Replacements in a minibinder against a Devosia response regulator

The target was a response regulator transcription factor from Devosia, possibly a single domain of it.

Target sequence: MTSRVHSIAILAANPAFSSILADMLQAERGHRVPCFTEVEALTTFMVISPVDIVLLDADAEGGRELAQQLRHQPRLANPFVQIVALTRANPAFHRPLLAAGADLVLPKPVAPARLLAAVDGLLIGEQRSVVNWVGPALSAPTETRPLSTDNVVQLFPRRQD

Starting binder sequence: QREERRIRRLARRLLRRIMEGDYDDEELRELLMMIREFLEILRERFRRRRRRHRRRRRRRRRR

The predicted pose of the binder on its target:
Amino acid sequence: MTSRVHSIAILAANPAFSSILADMLQAERGHRVPCFTEVEALTTFMVISPVDIVLLDADAEGGRELAQQLRHQPRLANPFVQIVALTRANPAFHRPLLAAGADLVLPKPVAPARLLAAVDGLLIGEQRSVVNWVGPALSAPTETRPLSTDNVVQLFPRRQD
Amino acid sequence: QREERRIRRLARRLLRRIMEGDYDDEELRELLMMIREFLEILRERFRRRRRRHRRRRRRRRRR
Repeated sequence: MTSRVHSIAILAANPAFSSILADMLQAERGHRVPCFTEVEALTTFMVISPVDIVLLDADAEGGRELAQQLRHQPRLANPFVQIVALTRANPAFHRPLLAAGADLVLPKPVAPARLLAAVDGLLIGEQRSVVNWVGPALSAPTETRPLSTDNVVQLFPRRQD
Repeated sequence: QREERRIRRLARRLLRRIMEGDYDDEELRELLMMIREFLEILRERFRRRRRRHRRRRRRRRRR
């Protein structure tokens, strides 16, 4: 137990679908899993409470637009929230969901082991992003990145040192 | 046994949730598949704990 309690919101019209996913995430990982059937209720919640991941049923009416709506919400408590879109659509149609702002698209039927692994991976990636931001290399938005310079220094300065 | 009763109770609750809705055959199959796989994850975790516990007991008794 090395990280804080995470919040994973589910947006789906189907309460049985949401209940199964919420029970699984809570039982296997101890996450908080608030469930919503309406975008407005979800976004109101996200303004006042930080949410780490949104699981989005993209097959509902207007589902393709929901990721974009979330990405354009200006006052989220956690603006770095990650979005997983869940859909029956053929993989050829996953690109529009990614373009709308989803970080990952998973097929239905949702395999529980795959969802747990995806959530774990996204949460680990979030921790890495926070660490990298406080790191010295990426705090300077210049073309002279220290990492590139350090690698170049290794190639050339062997002869100087 | 206690864990198996919890798993059965959870399964009944999830199945009741499905029965309260109105789903087509494909949706129902998907929901049932999700429940089945979730319950198997829980059962496998219980089996691993039981195997670990038995190995510790046998090592202690055979000293």

None of these binders was made or assayed, and every structure and binding outcome below is a computed prediction.

1. In the I18->L/E30->Y variant, the predicted bond with the target was weaker than in the parent, meaning the best design so far, here the starting one. Binder I18, on helix 1, had only grazed target A16. Binder E30, on helix 2, had rested against target R88 and P109 and formed a salt bridge with R88. The variant could not be placed reliably on the target, so its contacts were unknown. Tyrosine lacks the negative charge that paired with R88, a plausible cost, although the two replacements were not separated here.

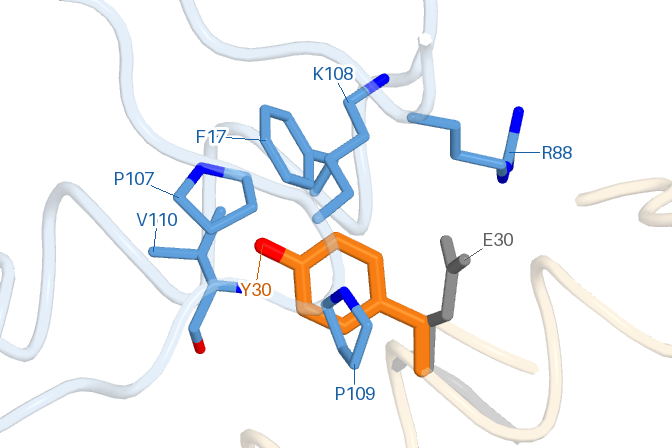
E30->Y, with the variant laid onto the parent's pose, showing the old side chain in gray, the new one in orange, and target residues including F17, R88 and P109 in blue. The close-ups each come from a single predicted structure, whose polar contacts are dashed; the text goes by what most predictions agree on, which may be fewer bonds.

2. According to the prediction, F38->L made the binder much worse at holding the target. In the parent, the F38 ring reached from helix 2 to target D23, M24 and A27. Leucine is also hydrophobic, but smaller, and no dependable binding pose emerged for it. It may have covered too little of this patch, at least with the rest of the starting sequence around it.

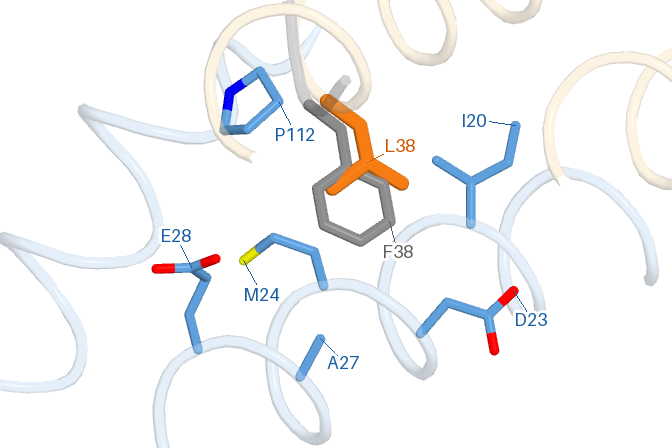
F38->L beside target I20, D23, M24, A27, E28 and P112.

3. The R17->M/M34->V variant was predicted to bind less strongly. Binder R17, on helix 1, had lain against target S19 and hydrogen-bonded to it. Binder M34, on helix 2, had reached into a hydrophobic cluster of target F17, I20, L21 and V110. Methionine cannot donate arginine's hydrogen bond, and short, branched valine probably could not reach as far into the cluster. With the variant's placement uncertain, the loss could not be assigned to either replacement.

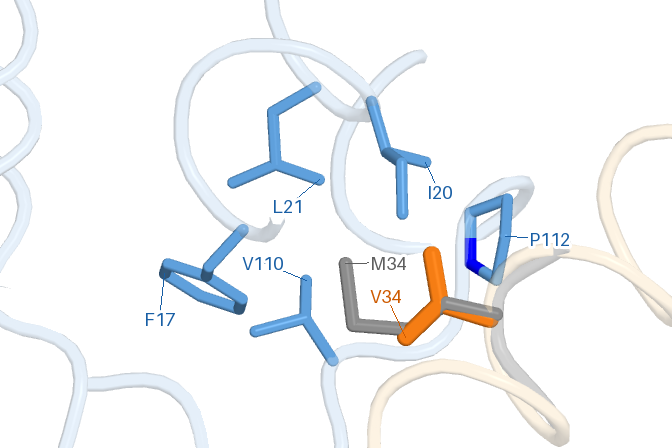
M34->V among target F17, I20, L21, V110 and P112.

4. In this binder, F38->P sharply reduced predicted binding. The replacement removed the ring that had covered target D23, M24 and A27, and no trustworthy complex was obtained. Proline offers little reach and has no backbone NH for the hydrogen bonding of a helix. It may therefore have both vacated the patch and distorted helix 2, which carried much of the interface.

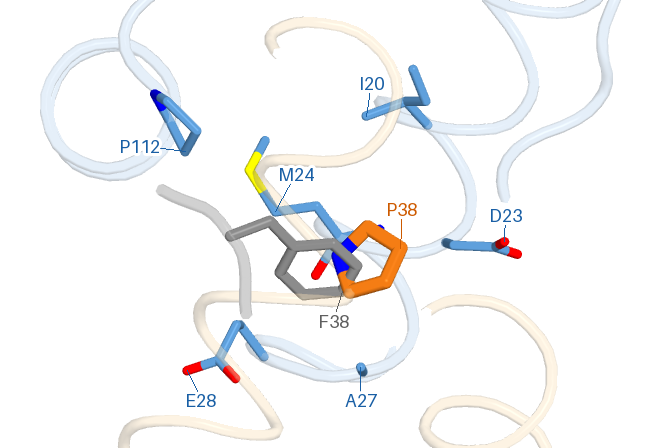
F38->P, laid onto the parent's pose, near target D23, M24, A27 and P112.

5. Predicted affinity for the target after R45->W: greatly reduced. Binder R45, farther along helix 2, had formed a salt bridge with target E28. Tryptophan is bulky and neutral and cannot supply that charge pairing. The variant had no well-defined position on the target, but the result of this single replacement suggested that a positive side chain mattered opposite target E28.

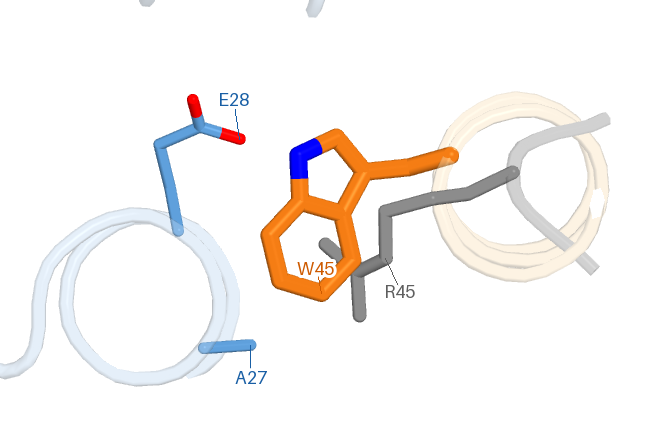
R45->W next to target A27 and E28.

6. With M34->Q in place, the binder was expected to bind the target far worse. The parent's methionine had sat among target F17, I20, L21 and V110, while the variant's contacts could not be established. Glutamine is about as long as methionine but ends in a polar amide, which is costly to bury without hydrogen-bond partners. The likely lesson was that this cluster needed a nonpolar side chain, and that length alone was not enough.

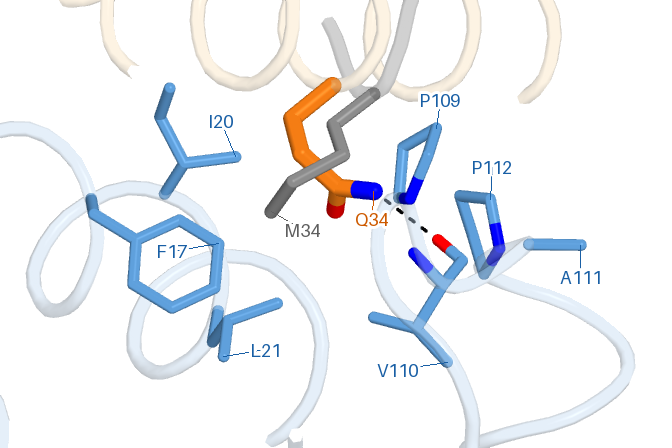
M34->Q with target residues including F17, I20, L21 and V110.

7. In the L10->I/L14->N variant, the modelled bond with the target was stronger than in the parent. Both positions lay on helix 1. Binder residue 10 only brushed target D23, whether leucine or isoleucine. Binder L14 had simply leaned on target I20, whereas the new N14 kept that contact and added hydrogen bonds to target S19, D23 and the backbone of I20. A small amide seemed well suited to this spot, where polar groups bordered the hydrophobic surface. The contacts pointed toward position 14, but no variant isolated it. Both replacements were carried forward in the new parent.

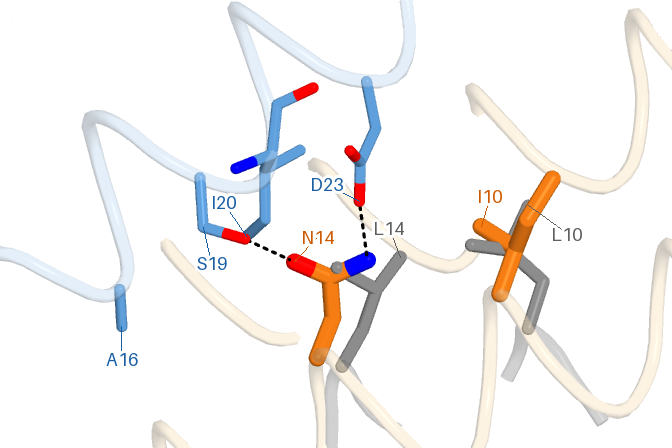
L10->I/L14->N facing target A16, S19, I20 and D23.

8. The prediction for E26->P/E27->L was a binder much worse at holding the target. In the current parent, E26 near the start of helix 2 formed a salt bridge with target R88, which binder E27 only just reached. P26 made no lasting contact, and L27 merely grazed target N14. Binder E30 also stopped packing against target R88, although binder R6 gained a hydrogen bond to the backbone of target A27. Removing acidic groups near R88 was a likely cost, and proline may also have altered the start of the helix.

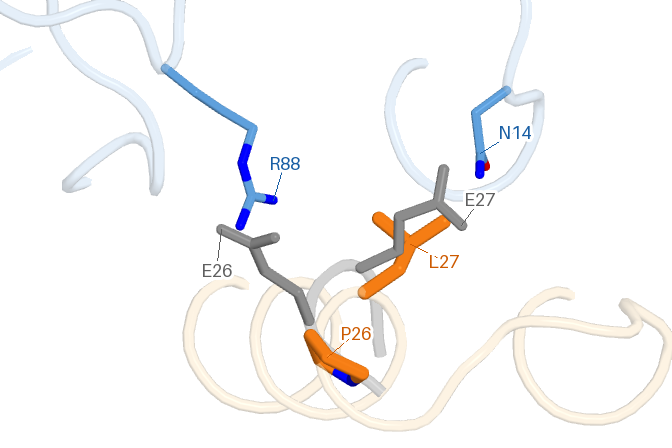
E26->P/E27->L with target N14 and R88.

9. The I35->T variant was computed to bind less strongly. Binder I35, on helix 2, had pressed against target I20, and the smaller, more polar threonine hardly reached it. On the other helix, binder N14 lost its hydrogen bond to the backbone of the same I20. Hydrophobic bulk at position 35 thus appeared to help cover I20, and perhaps to keep helix 1 seated beside it.

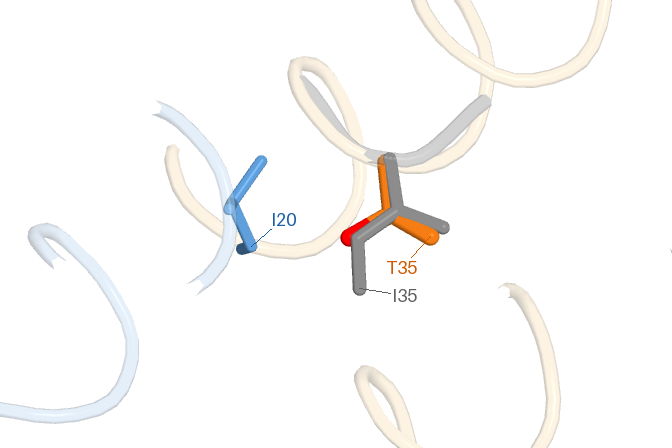
I35->T beside target I20.

10. In this binder, E27->D/E30->R greatly reduced modelled binding. Binder E27 had made only slight contact with target R88, but E30 had formed a salt bridge with it and lain against both R88 and P109. No reliable pose was available for the variant. Aspartate preserved the charge at position 27, while arginine reversed it at position 30. Repulsion from target R88 was therefore a reasonable inference, though neither replacement was tried alone.

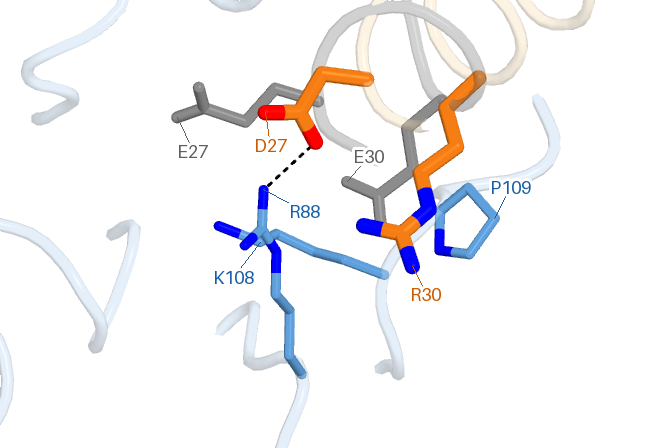
E27->D/E30->R near target R88, K108 and P109.

11. Computed affinity for the target after E30->D: essentially unchanged. The shorter aspartate kept the salt bridge with target R88 and the contact with P109, giving up only glutamate's packing against R88. This suggested that negative charge mattered more than side-chain length at binder position 30. With no clear gain, the parent kept E30.

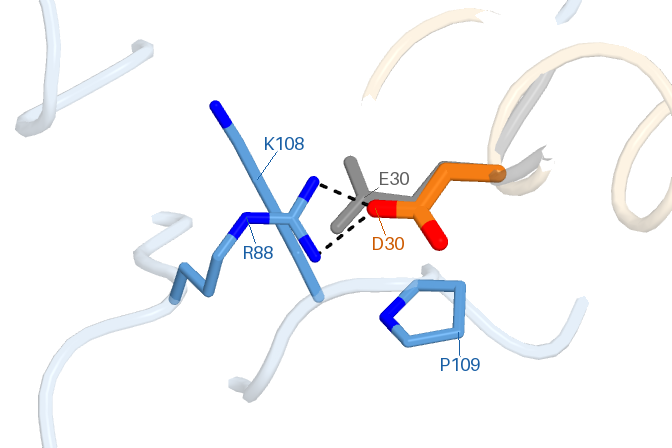
E30->D near target R88, K108 and P109.

12. With L31->A/I35->V in place, the binder was predicted to bind the target far worse. Binder L31, on helix 2, had nestled against target A16, F17 and I20, and alanine held none of these contacts steadily. V35 still met target I20, as I35 had. The contacts of helix 1 also changed: binder N14 lost its hydrogen bonds to target S19 and the I20 backbone, binder R17 exchanged its hydrogen bond to S19 for a salt bridge with target D23, and binder I18 settled against I20. A gap left at position 31 seemed the likelier cause, but a contribution from V35 could not be excluded.

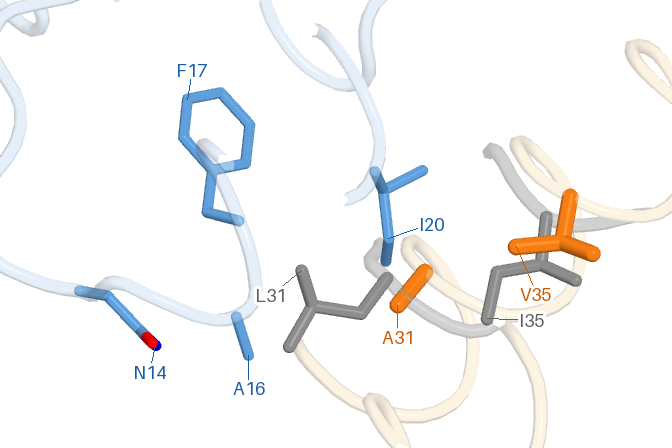
L31->A/I35->V with target N14, A16, F17 and I20.

13. In the I35->K/E37->G variant, the predicted bond with the target was much weaker than in the parent. On helix 2, I35 had rested on target I20 and E37 on target P112, and both contacts dwindled to a light touch. Binder N14 lost its hydrogen bonds to target S19, D23 and the I20 backbone, while binder I18 gained contact with I20. Lysine brought a charge to a hydrophobic spot, and glycine removed a side chain and tends to loosen helices. Either could have unsettled the interface.

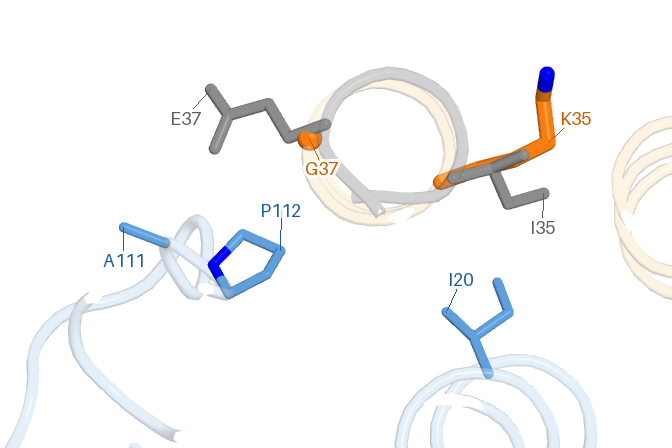
I35->K/E37->G with target I20, A111 and P112.

14. According to the prediction, E30->W/L31->M left the binder much worse at holding the target. The parent's E30 had paired with target R88 and touched P109, and its L31 had covered target A16, F17 and I20. The variant's binding geometry was too uncertain to read. Tryptophan removed the charge and added considerable bulk, while methionine remained hydrophobic but differed from leucine in shape and flexibility. The loss was consistent with a preference for an acid at position 30, without isolating it.

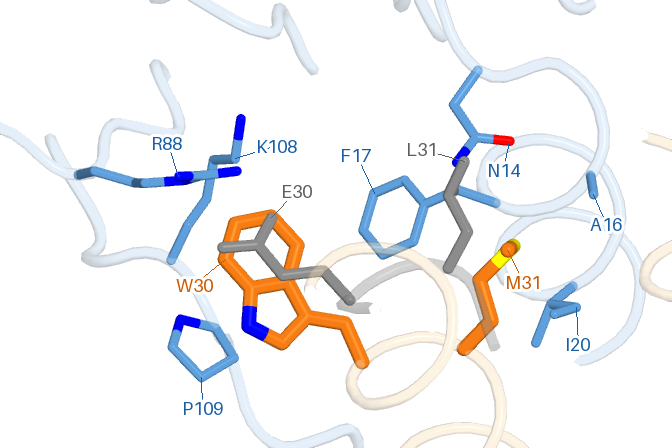
E30->W/L31->M with target residues including A16, F17, I20, R88 and P109.

15. The E30->Y variant was expected to bind less strongly. Tyrosine lay against target F17 and P109 and hydrogen-bonded to the backbone of V110, but the salt bridge with target R88 was gone. Elsewhere, binder R17 gained a salt bridge with target D23. However, binder M33 came away from target P109, binder M34 came away from target V110, and binder N14 lost its hydrogen bond to the target I20 backbone. The ring's new contacts apparently did not repay the lost charge pair and the disturbance to its neighbours.

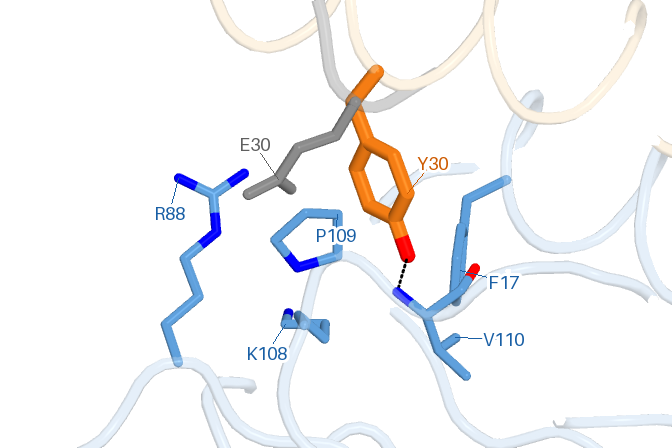
E30->Y among target F17, R88, K108, P109 and V110.

16. In this binder, F38->L/L42->M boosted predicted binding. On helix 2, F38 had contacted target D23, M24, A27 and P112, and leucine retained only D23 and M24. One turn along, L42 had skimmed target A27 and E28, whereas M42 packed properly against A27. Binder R6 also gained a hydrogen bond to the target A27 backbone, binder I10 closed onto target D23, and binder M34 reached target M24. F38->L alone had fared very badly in variant 2, so its effect evidently depended on context. M42 may have covered the surface that leucine left open, but this parent also carried I10 and N14, so methionine could not be given sole credit. The variant became the parent.

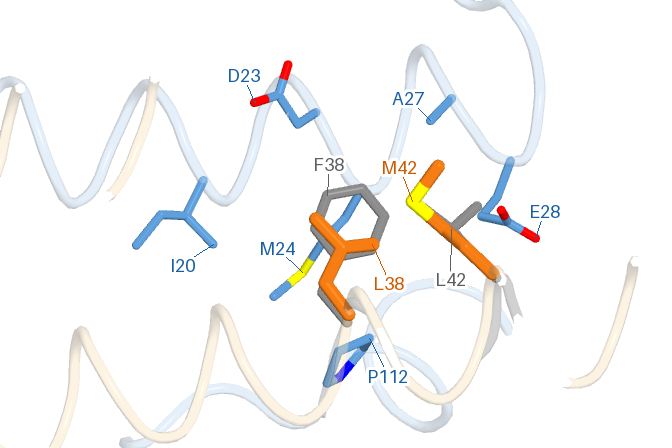
F38->L/L42->M, with the earlier binder laid onto the variant's pose, near target D23, M24, A27, E28 and P112.

17. Modelled affinity for the target after R17->L: improved. In this parent, R17 on helix 1 lay against target A16 and S19, without the hydrogen bond to S19 seen in earlier designs. L17 kept only the contact with A16, so the contacts alone did not explain the gain. A compact, helix-favoring hydrophobic residue may have suited the alanine methyl group better than a long, flexible, charged one. L17 was carried forward.

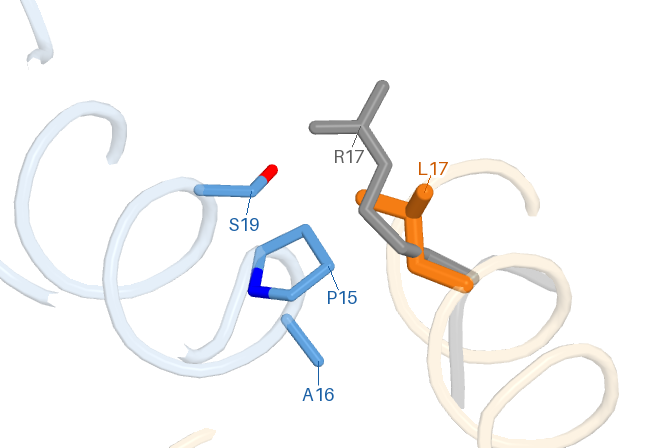
R17->L beside target P15, A16 and S19.

18. With Y23->F/L38->Y in place, the binder was computed to bind the target far worse. Binder Y23, in the loop between the helices, had rested on target N14 and A16 and hydrogen-bonded to that N14. Binder L38 had sat against target D23 and M24. The variant yielded no credible arrangement on the target. Phenylalanine lacks the hydroxyl that probably made the loop's hydrogen bond, and tyrosine at position 38 may have been too large or polar beside M42. The two effects could not be told apart.

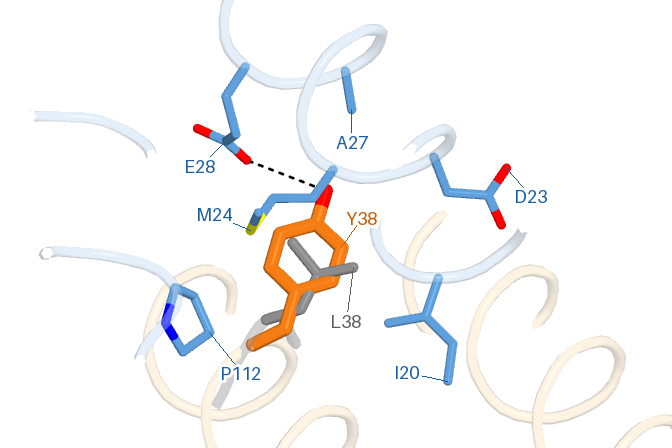
L38->Y with target I20, D23, M24, A27, E28 and P112.

19. In the D22->T variant, the predicted bond with the target was about as strong as in the parent. Binder position 22 lay in the loop, and neither aspartate nor threonine made persistent contact with the target. A neutral result was in keeping with a side chain outside the interface. The parent kept D22.

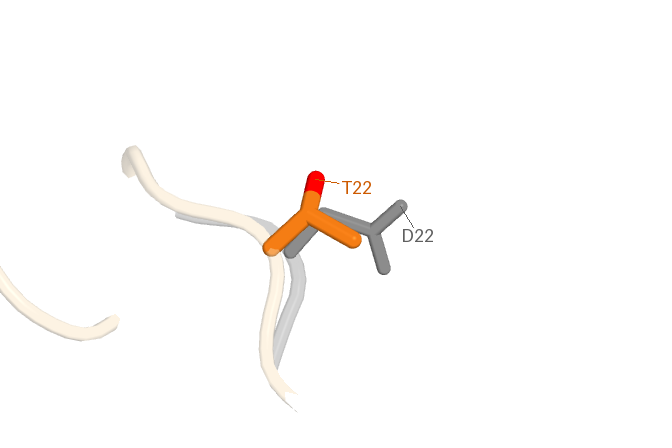
D22->T, with the earlier binder laid onto the variant's pose and no target residue close enough to draw.

The best design overall was variant 17, which carried L10->I/L14->N/R17->L/F38->L/L42->M relative to the start. It was predicted to bind far better than the starting design, and its interface was modelled with confidence.

Final binder sequence: QREERRIRRIARRNLRLIMEGDYDDEELRELLMMIRELLEIMRERFRRRRRRHRRRRRRRRRR

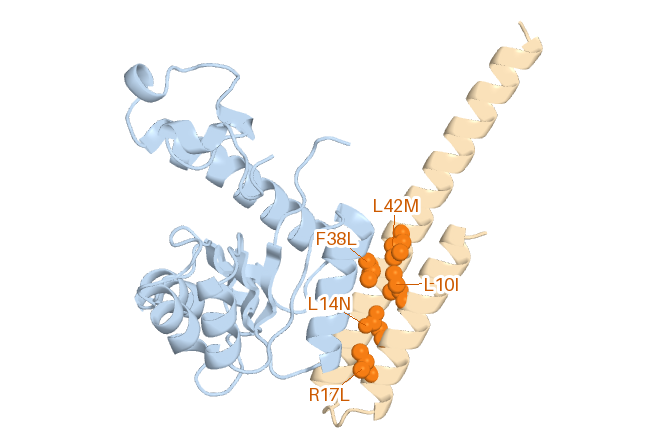
The whole final complex, with the target in pale blue, the binder in pale orange, and the side chains that differ from the start as orange spheres.

Against this target, the predictions favored a hydrophobic centre on binder helix 2. In the final design, L31 covered target A16, F17 and I20, M34 reached target F17, I20, L21, M24 and V110, and I35 added cover on target I20. These positions appeared to need sizeable nonpolar side chains, with the clearest evidence coming from the single polar replacements at 34 and 35. Farther along, binder L38 and M42 were favored as a pair over target D23, M24 and A27. Binder M33, E37 and I41 lined the target surface around P109, P112 and A113, but their individual requirements were not tested.

On either side of that centre, the predictions favored complementary charges: acidic residues at binder positions 26 and 30 facing target R88, and arginine at 45 facing target E28. Glutamate and aspartate served about equally at 30. On helix 1, the favored combination had asparagine at 14, introduced together with I10 and hydrogen-bonding to target S19 and D23, and leucine at 17 against target A16. It also retained the salt bridge from binder R13 to target D23 and the hydrogen bond from the loop's Y23 to target N14.

The predictions argued against shrinking the side chains at binder positions 31, 34 and 35 or making them polar, against removing or reversing the charges facing target R88 and E28, and against proline or glycine in helix 2, although several of these changes were seen only in pairs. Large aromatic residues were poor substitutes for the salt bridges at 30 and 45. Position 38 had to be judged with its surroundings, since leucine there was strongly disfavored in the starting binder and favored when it arrived with M42 in a binder already carrying I10 and N14.